# Nanobody side chains at the surface of a UPF0102 protein

The target, UPF0102 protein SAMN04487977_10139 from Spirochaetota: MNTKQIGDNGENRAVEYLISNGFAIIERNWRTKGGEVDIIAFKNDTIVFVEVKTLPNGTIDMIQRELNYQKRQRIIKTSKRFLLKHRQYSNSYIRFDVIVIDMPGLEPVYHIENAFTE

The starting binder, a nanobody (VHH): EVQLVESGGGVVQPGGSLRLSCAASGFTDSNAVMAWYRQAAGIERELIASISSSGIIYYVDSVKGRFTISRDNSENTMYLQMNSLRAEDTGLYYCARIDLSRSAKIYWGQGTLVTVSS

Here is the predicted structure of the unmutated complex.
């Protein structure tokens, strides 16, 4: 399985996980020139911006490097542009989550709620 | 205030055994990954074993079959049973708690020295 197929598989599994846990999927792969958000989901008056990381050869400390300051800032900026274009969510709570796929030492689909904040 | 306190290090002959303990306090949730890292002289700290809050365990190949990680969530204590120790196992052993919900922040203990020599 090539890198693209691994990433697509991980994102699909993350979507299935989110749906089974009561989230509505608003968008996938929402892009601006400055960044991308893998999944945008909604539950309980909360809009959740989700980053998916498939790490079958990773270690737990790799998650910190995958969510470095620059990456977090790009996600936050991209989420703000999404909210400007979708004013129906202007009064919703906002959350940034990570779903880790296939990392040794964690469940196969591991959901990190509130992985970072603004 | 958060604390990780290691104990159990010492000097042991090749082939011997040691049991390390790490007592954690001041943490408000139980959903963190606990881990042991090892630092030999002149080398960066390396992950050697981890255990998730649900009990999923990871070992690096060099310790697999010789070391056993466990945790007692009721006592907030993690253990590392080290058997068949080799000279290459000499180093500082650090307990770590990885808070995945805080940008994967790692909290470190002070380290306990393990020396394997005749």
């Amino acid at each position: 399985m090539n890198t693209k197929q691994i990433g697509d598989n991980g994102e699909n599994r993350a979507v299935e996980y989110l749906i089974s846990n009561g989230f509505a999927i608003i968008e996938r792969n929402w892009r601006t020139k400055g960044g991308e958000v893998d999944i945008i989901a909604f539950k309980n008056d909360t809009i959740v911006f989700v980053e998916v990381k498939t790490l079958p050869n990773g270690t737990i400390d790799m998650i910190q490097r995958e969510l470095n300051y620059q990456k977090r800032q790009r996600i936050i900026k991209t989420s703000k542009r999404f909210l400007l274009k979708h004013r129906q969510y202007s009064n919703s709570y906002i959350r940034f989550d990570v779903i880790v796929i296939d990392m040794p030492g964690l469940e196969p689909v591991y959901h990190i709620e509130n992985a970072f904040t603004e | 205030e958060v604390q990780l306190v290691e104990s159990g290090g010492g000097v042991v002959q090749p082939g011997g055994s040691l049991r390390l303990s790490c007592a954690a306090s001041g943490f408000t949730d139980s959903n963190a990954v606990m881990a042991w890292y090892r630092q030999a002289a002149g080398i960066e700290r390396e992950l050697i074993a981890s255990i998730s809050s649900s009990g999923i365990i990871y070992y690096v190949d060099s310790v697999k079959g010789r070391f056993t990680i466990s945790r007692d969530n009721s006592e907030n204590t993690m253990y590392l049973q080290m058997n068949s120790l080799r000279a290459e196992d000499t180093g500082l052993y650090y307990c770590a708690r990885i808070d995945l919900s805080r940008s994967a922040k790692i909290y470190w203990g002070q380290g306990t020295l393990v020396t394997v020599s005749s």

The site on the target spans three stretches: Thr59 and the helix that follows it, a loop from Pro104 to Glu107, and a strand bearing Tyr110 and Ile112 that runs into another loop around Ala115. The binder's CDR2 lies against the Glu107 loop, CDR1 meets the helix, and CDR3 reaches across helix and strand to Ala115.

Residues are numbered sequentially along each chain, without an antibody numbering scheme. All structures and changes in binding described here are computed, and none is measured. Each trial is compared with the parent sequence, meaning the best design up to that point.

## The helix and the Glu107 loop

What does I98L do in the binder's CDR3? The swap is computed to be strongly unfavorable. Ile98 rests against Ile60 of the target helix, while the leucine variant yields no reliable model of the complex. The two side chains are equal in size and both hydrophobic, so the point of branching may matter here.

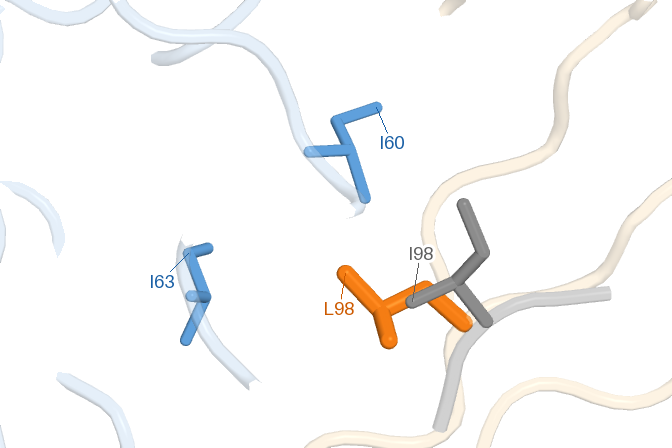
I98L, with the old side chain in gray, the new one in orange, and target Ile60 and Ile63 in blue. Each close-up shows one of several predicted models, with close polar atoms joined by dashes; the discussion ignores those that don't recur across predictions.

How does S52D+I106V fare, with one swap in CDR2 and one in CDR3? This pair is computed to be highly unfavorable. Binder Ser52 only grazes target Gly105, and binder Ile106 brushes target Asp61 and Gln64. The variant cannot be placed with confidence. Aspartate might be repelled by the target's nearby Glu107, but its effect cannot be separated from the valine's.

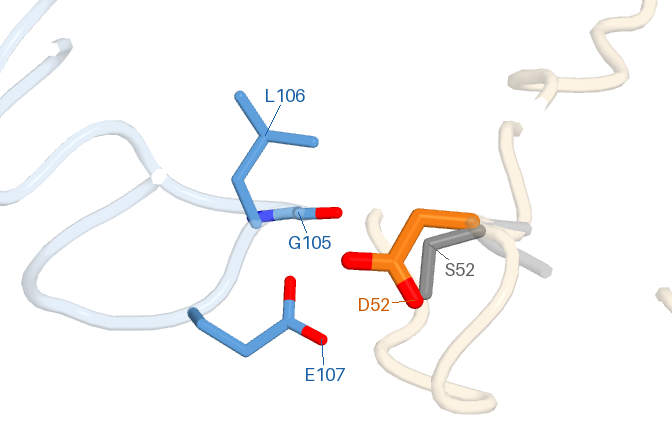
S52D laid onto the parent's pose, beside target Gly105, Leu106 and Glu107.

What follows from Y58F in CDR2? Predicted binding is essentially unchanged, and the parent sequence keeps its tyrosine. Phenylalanine lies against target Thr59 and Pro104 just as tyrosine does, which suggests that the ring supplies the contact and the hydroxyl adds little.

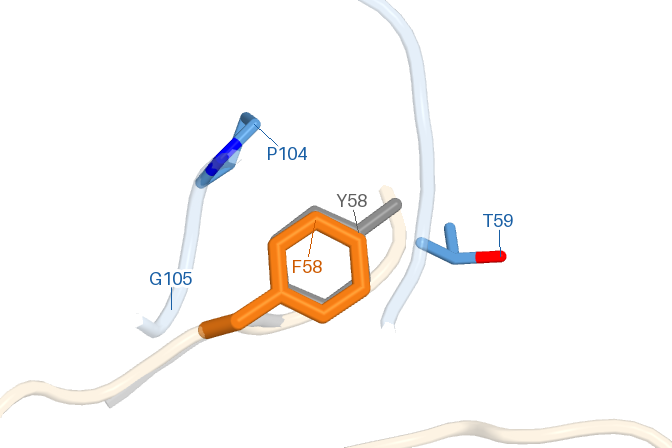
Y58F with target Thr59, Pro104 and Gly105.

And I56E, in the same CDR? The computed effect is unfavorable. Binder Ile56 lies along target Gly105, Leu106 and Glu107, and no dependable arrangement emerges with glutamate. A plausible reading is that the swap gives up hydrophobic packing while setting one negative charge beside another.

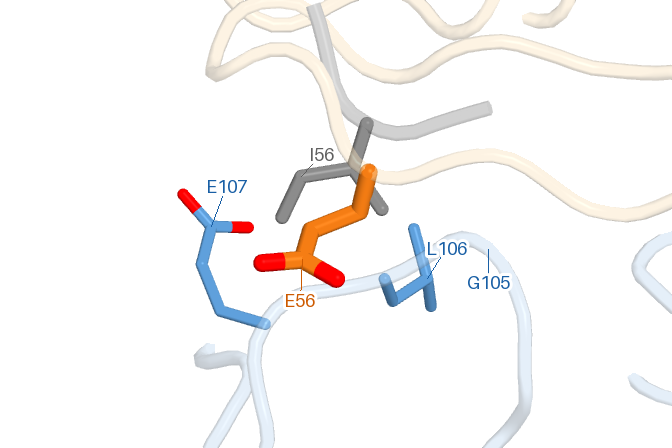
I56E with target Gly105, Leu106 and Glu107.

What happens when CDR2 takes S54N+I56K? The combination is computed to be strongly unfavorable. In the parent sequence, Ser54 hydrogen-bonds to target Glu107 and Ile56 covers the same target loop. Lysine might seem a natural partner for that glutamate, yet the variant has no trustworthy bound model. Either swap could be responsible.

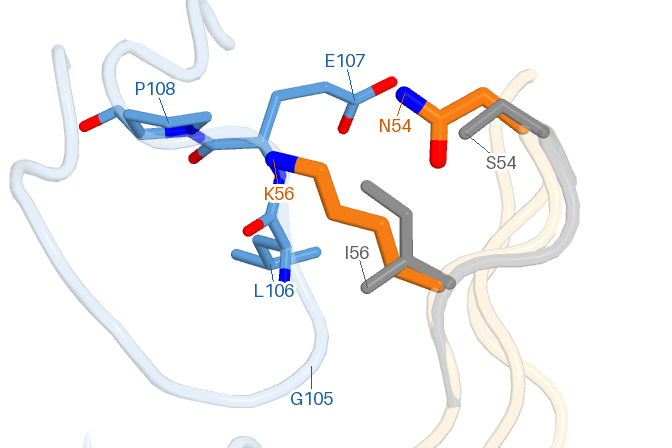
S54N+I56K laid onto the parent's pose, with target Gly105 through Pro108.

How does CDR3 respond to I98Y? This is computed to be very unfavorable. Isoleucine's contact with target Ile60 gives way to a complex too uncertain to interpret. Since leucine also fares badly, bulk alone is an unlikely explanation, and the position seems to prefer isoleucine's particular shape.

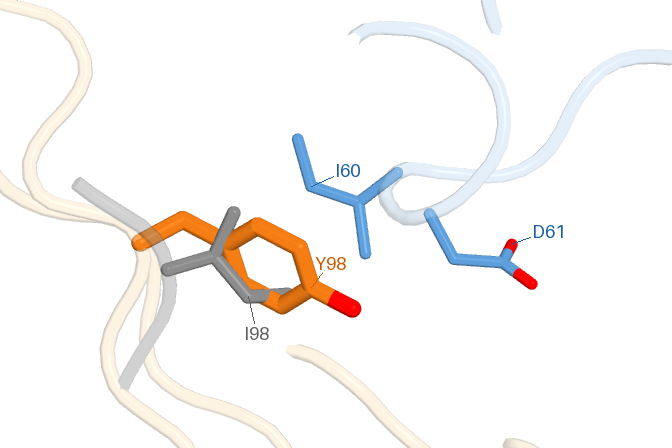
I98Y with target Ile60 and Asp61.

What comes of S54Q+Y58I, both in CDR2? By a wide margin, the pair is computed to be unfavorable. It lengthens the side chain that bonds to target Glu107 and removes the ring that covers target Thr59 and Pro104. The new contacts cannot be established, and either change could disturb the fit.

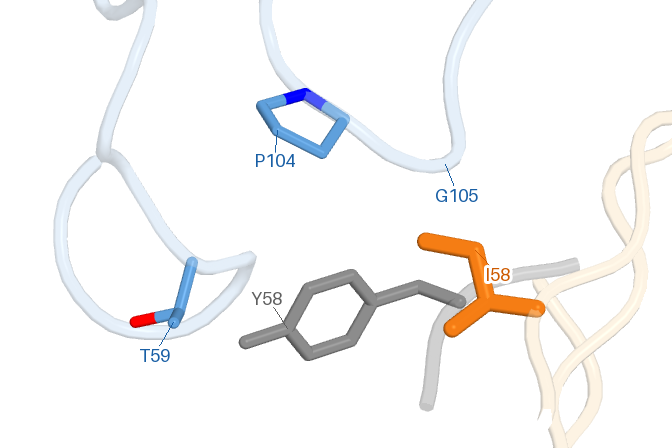
Y58I with target Thr59, Pro104 and Gly105.

What about S54Y on its own? It is computed to be strongly unfavorable. Serine's hydroxyl bonds to target Glu107, whereas the tyrosine variant finds no convincing placement. Tyrosine has a hydroxyl too, but carries it much farther from the backbone, so this CDR2 position probably needs a short donor.

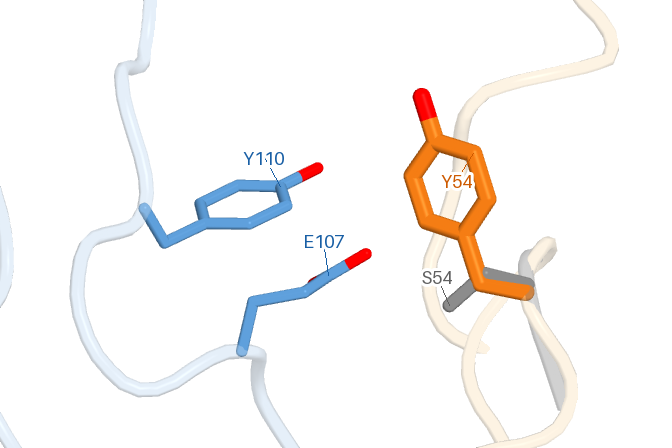
S54Y laid onto the parent's pose, with target Glu107 and Tyr110.

Which way does I106Q move the design? This CDR3 swap is computed to be unfavorable. Binder Ile106 makes only glancing contact with target Asp61 and Gln64. Glutamine could in principle hydrogen-bond to either, but no reliable model results, so a flexible polar group does not appear to be enough.

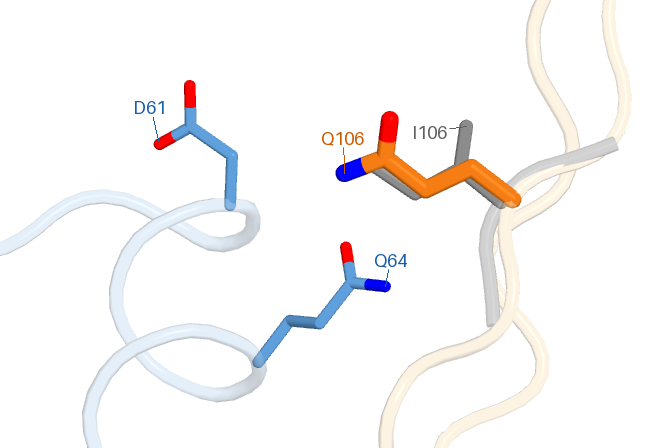
I106Q with target Asp61 and Gln64.

What is the effect of S52L+S54K in CDR2? Together they are computed to be unfavorable. The binder's small serines, one skimming target Gly105 and the other bonded to target Glu107, become much larger residues, and the binding geometry turns uncertain. Crowding is a possible cause, though the share of each swap is unknown.

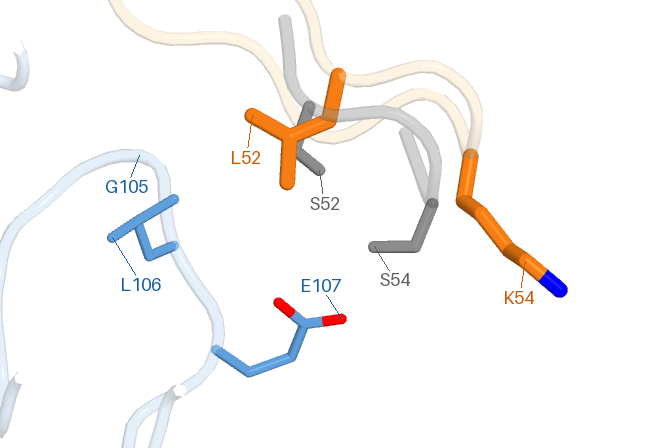
S52L+S54K with target Gly105, Leu106 and Glu107.

## CDR3 between the helix and the Ala115 loop

What does S103L change? It is computed to be roughly neutral and is not carried forward. Binder Ser103 forms a main-chain hydrogen bond with the backbone of target Ala115. Leucine instead nestles against target Leu67 and Ala115, so the added packing may simply offset the missing bond.

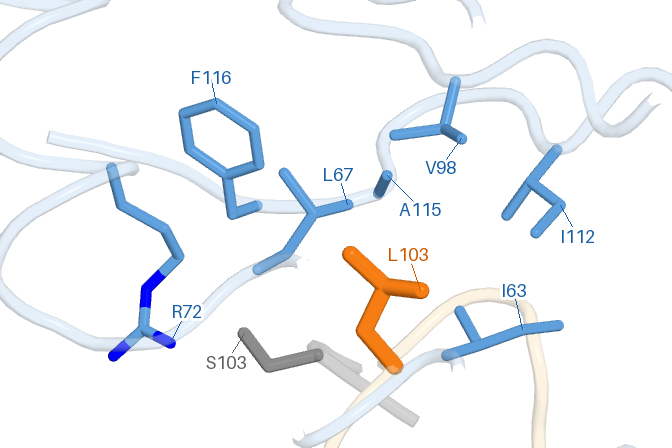
S103L with target residues including Ile63, Leu67, Ala115 and Phe116.

How does the nearby swap S101L fare? The outcome is computed to be unfavorable. Binder Ser101 lightly touches the whole target stretch from Ile112 to Phe116, and with leucine the complex is no longer modelled with confidence. Light contact need not mean spare room, and a residue running close along the target chain may have to stay small.

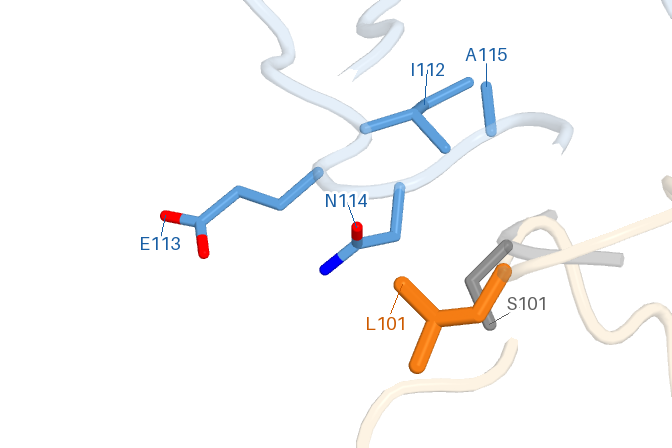
S101L with target Ile112, Glu113, Asn114 and Ala115.

What happens with I106Y? The swap is computed to be strongly favorable, and it enters the parent sequence. Where isoleucine hardly reaches the target helix, tyrosine hydrogen-bonds to its Asp61 and leans on its Gln64. Given the glutamine result, the advantage probably comes from a rigid ring that offers a packing surface and holds the donor within reach of the carboxylate.

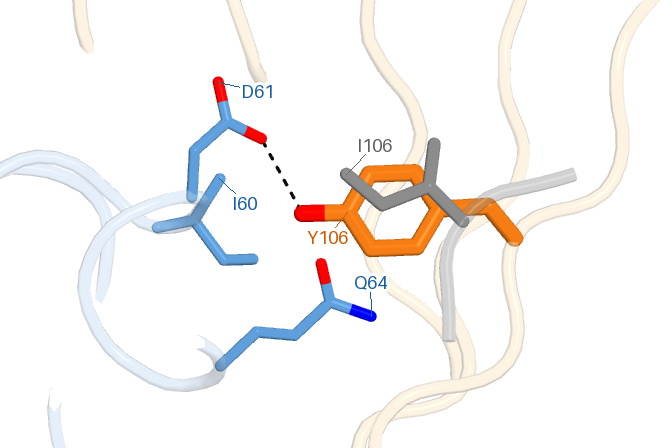
I106Y with target Ile60, Asp61 and Gln64.

## CDR1 and CDR2 at the Glu107 loop

What does V33I+I56V do, with Tyr106 now in the binder? The pair is computed to be favorable, and both swaps are carried forward. In CDR1, Ile33 keeps valine's contact with target Ile60 and extends to target Leu106. In CDR2, the smaller Val56 still covers target Gly105, Leu106 and Glu107. The added hydrophobic contact is a tempting explanation, but neither swap is tested alone.

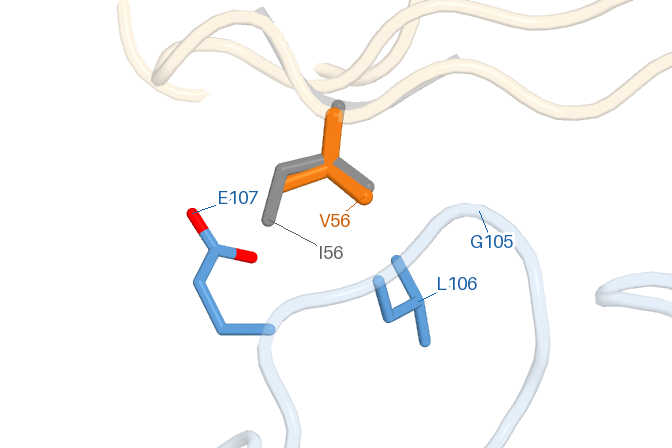
I56V with target Gly105, Leu106 and Glu107.

How does CDR2 take Y58R? Arginine here is computed to be highly unfavorable. The ring that sits on target Thr59 and Pro104 is gone, and no credible complex remains. Aromatic rings pack well on proline, and a need for one would fit the tolerated phenylalanine as well as the poor showing of the pair containing Y58I.

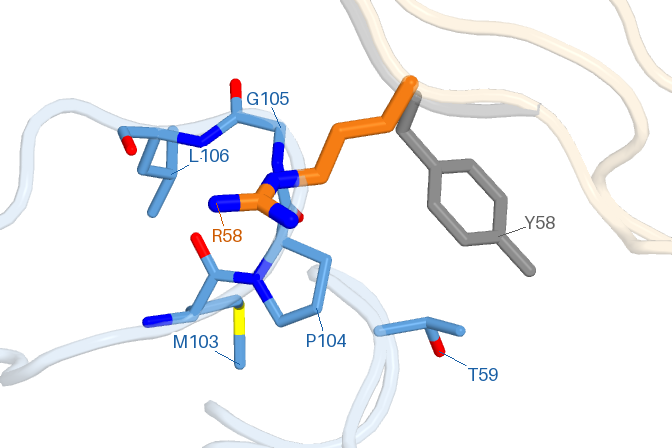
Y58R laid onto the parent's pose, with target Thr59 and Met103 through Leu106.

## CDR3 across the helix, strand and adjoining loop

What results from A104Y? It is computed to be unfavorable. Binder Ala104 touches target Gln64 in the parent sequence, and tyrosine adds target Ile63 and Leu67. Elsewhere, binder Ser101 gains a hydrogen bond to the backbone of target Glu113, while binder Arg102 loses its backbone bond to target Ala115. The ring may shift CDR3 at a cost that the extra packing does not repay.

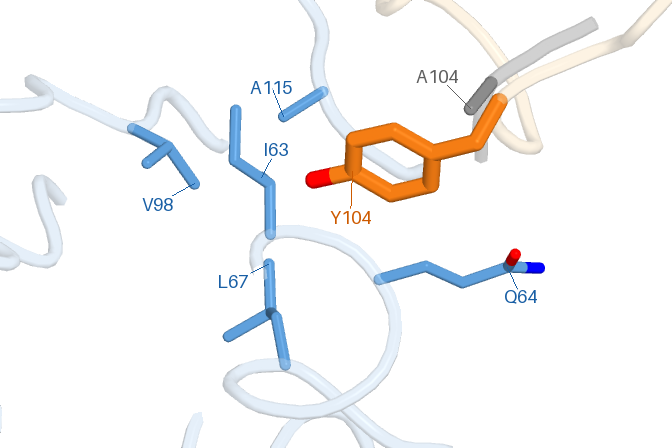
A104Y with target Ile63, Gln64, Leu67, Val98 and Ala115.

And L100N, in the same loop? The computed change is strongly unfavorable. Binder Leu100 sits on a hydrophobic patch formed by target Ile63, Tyr110 and Ile112, and the asparagine variant cannot be positioned reliably. An amide would presumably have to shed water there with little to bond to in return.

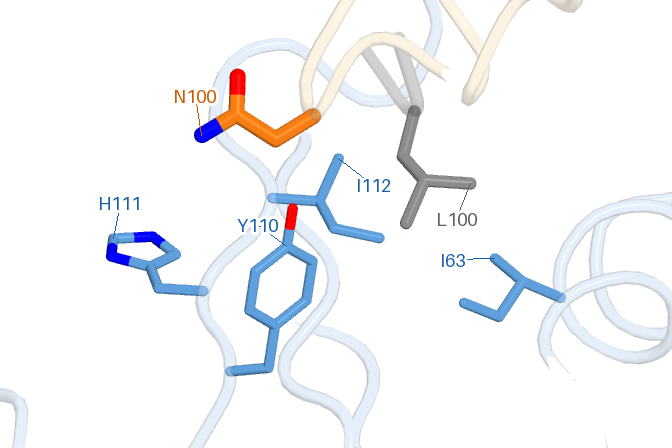
L100N with target Ile63, Tyr110, His111 and Ile112.

What is the effect of R102Y? This swap is computed to be favorable and joins the parent sequence. Tyrosine keeps arginine's backbone hydrogen bonds with target Asn114 and Ala115 and adds packing against target Asn114 and Thr117. Binder Ser101 gains a bond to the backbone of target Glu113, while binder Leu100 loses touch with target Tyr110. The Ser101 bond also appears with A104Y, so the likelier benefit is new packing with the backbone pairing intact.

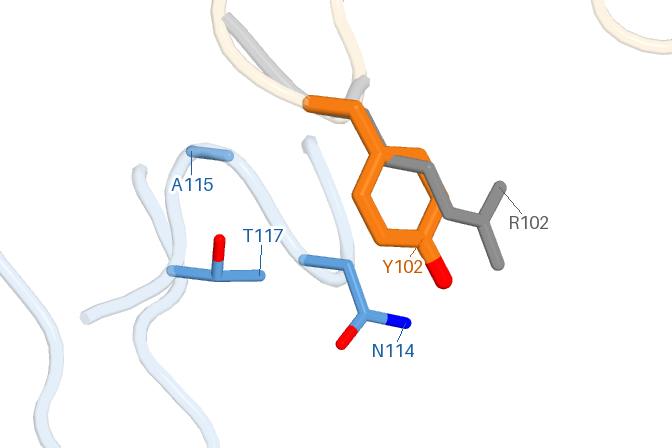
R102Y with target Asn114, Ala115 and Thr117.

## CDR2 around target Glu107

How does S52Q+V56Y fare? The pair is computed to be strongly unfavorable. Binder Ser52 by now hydrogen-bonds to target Glu107. Glutamine bonds to both the side chain and the backbone of that residue, and presses against it and target Tyr110. Binder Tyr56 covers target Leu106 through Pro108, where valine covers Gly105 through Glu107. Binder Ile33 also reaches target Tyr110, and binder Ser50 and Tyr58 engage target Gly105.

Across the interface, however, target Asp61 loses its hydrogen bonds to binder Tyr37 and Tyr106, along with its packing against Tyr37. The larger CDR2 residues may together tilt the nanobody away from the helix, giving up more there than they gain locally.

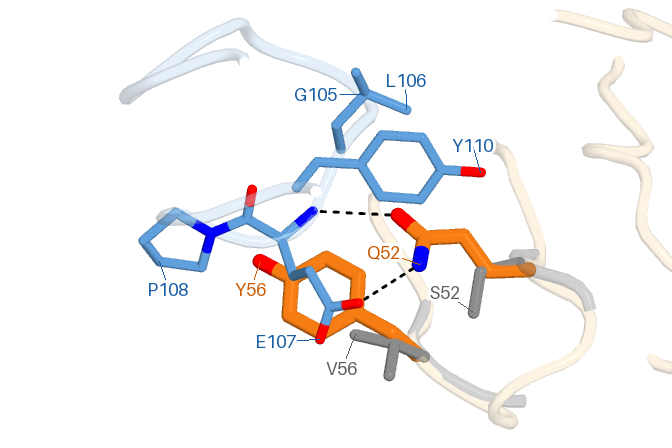
S52Q+V56Y with the old binder laid onto the new pose, beside target Gly105 through Pro108 and Tyr110.

## The whole interface

The best design carries V33I+I56V+R102Y+I106Y, and its binding is computed to be far more favorable than that of the start.

Its sequence: EVQLVESGGGVVQPGGSLRLSCAASGFTDSNAIMAWYRQAAGIERELIASISSSGVIYYVDSVKGRFTISRDNSENTMYLQMNSLRAEDTGLYYCARIDLSYSAKYYWGQGTLVTVSS

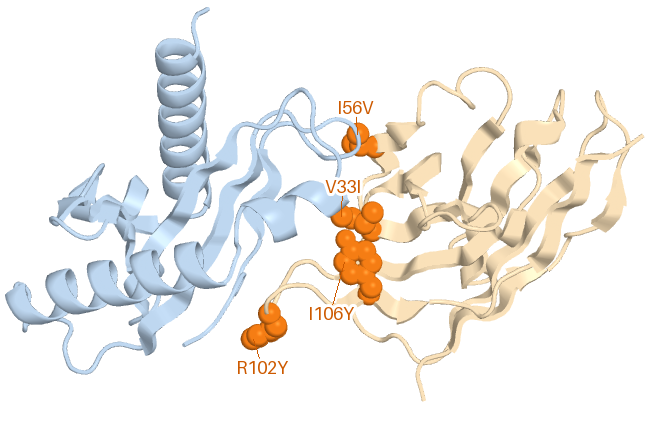
The final complex, with the target in pale blue, the binder in pale orange, and side chains that differ from the start as orange spheres.

At the target helix, the predictions favor hydrophobic cover for Ile60 and hydrogen-bond donors for Asp61. Binder Ile33 and Ile98 provide the cover, and neither leucine nor tyrosine substitutes at 98. The donors are framework Tyr37 and CDR3 Tyr106, the latter bringing the largest predicted gain.

Along the target strand and Ala115 loop, they favor a hydrophobic leucine at binder position 100, small residues at 101 and 104, and a tyrosine at 102 that adds packing while preserving the backbone hydrogen bonds. Position 103 accepts serine or leucine.

At the target's Glu107 loop, they favor a compact CDR2: serines at 52 and 54 to bond with the glutamate, valine or isoleucine at 56, and an aromatic ring at 58 over target Thr59 and Pro104.

The predictions argue against putting charged or strongly polar side chains at the binder's packing positions 56, 58 and 100, and against enlarging the serines at 52 and 54, although the evidence at 52 comes only from paired swaps. They also disfavor bulk that gains local contact at the expense of hydrogen bonds to target Asp61 or Ala115.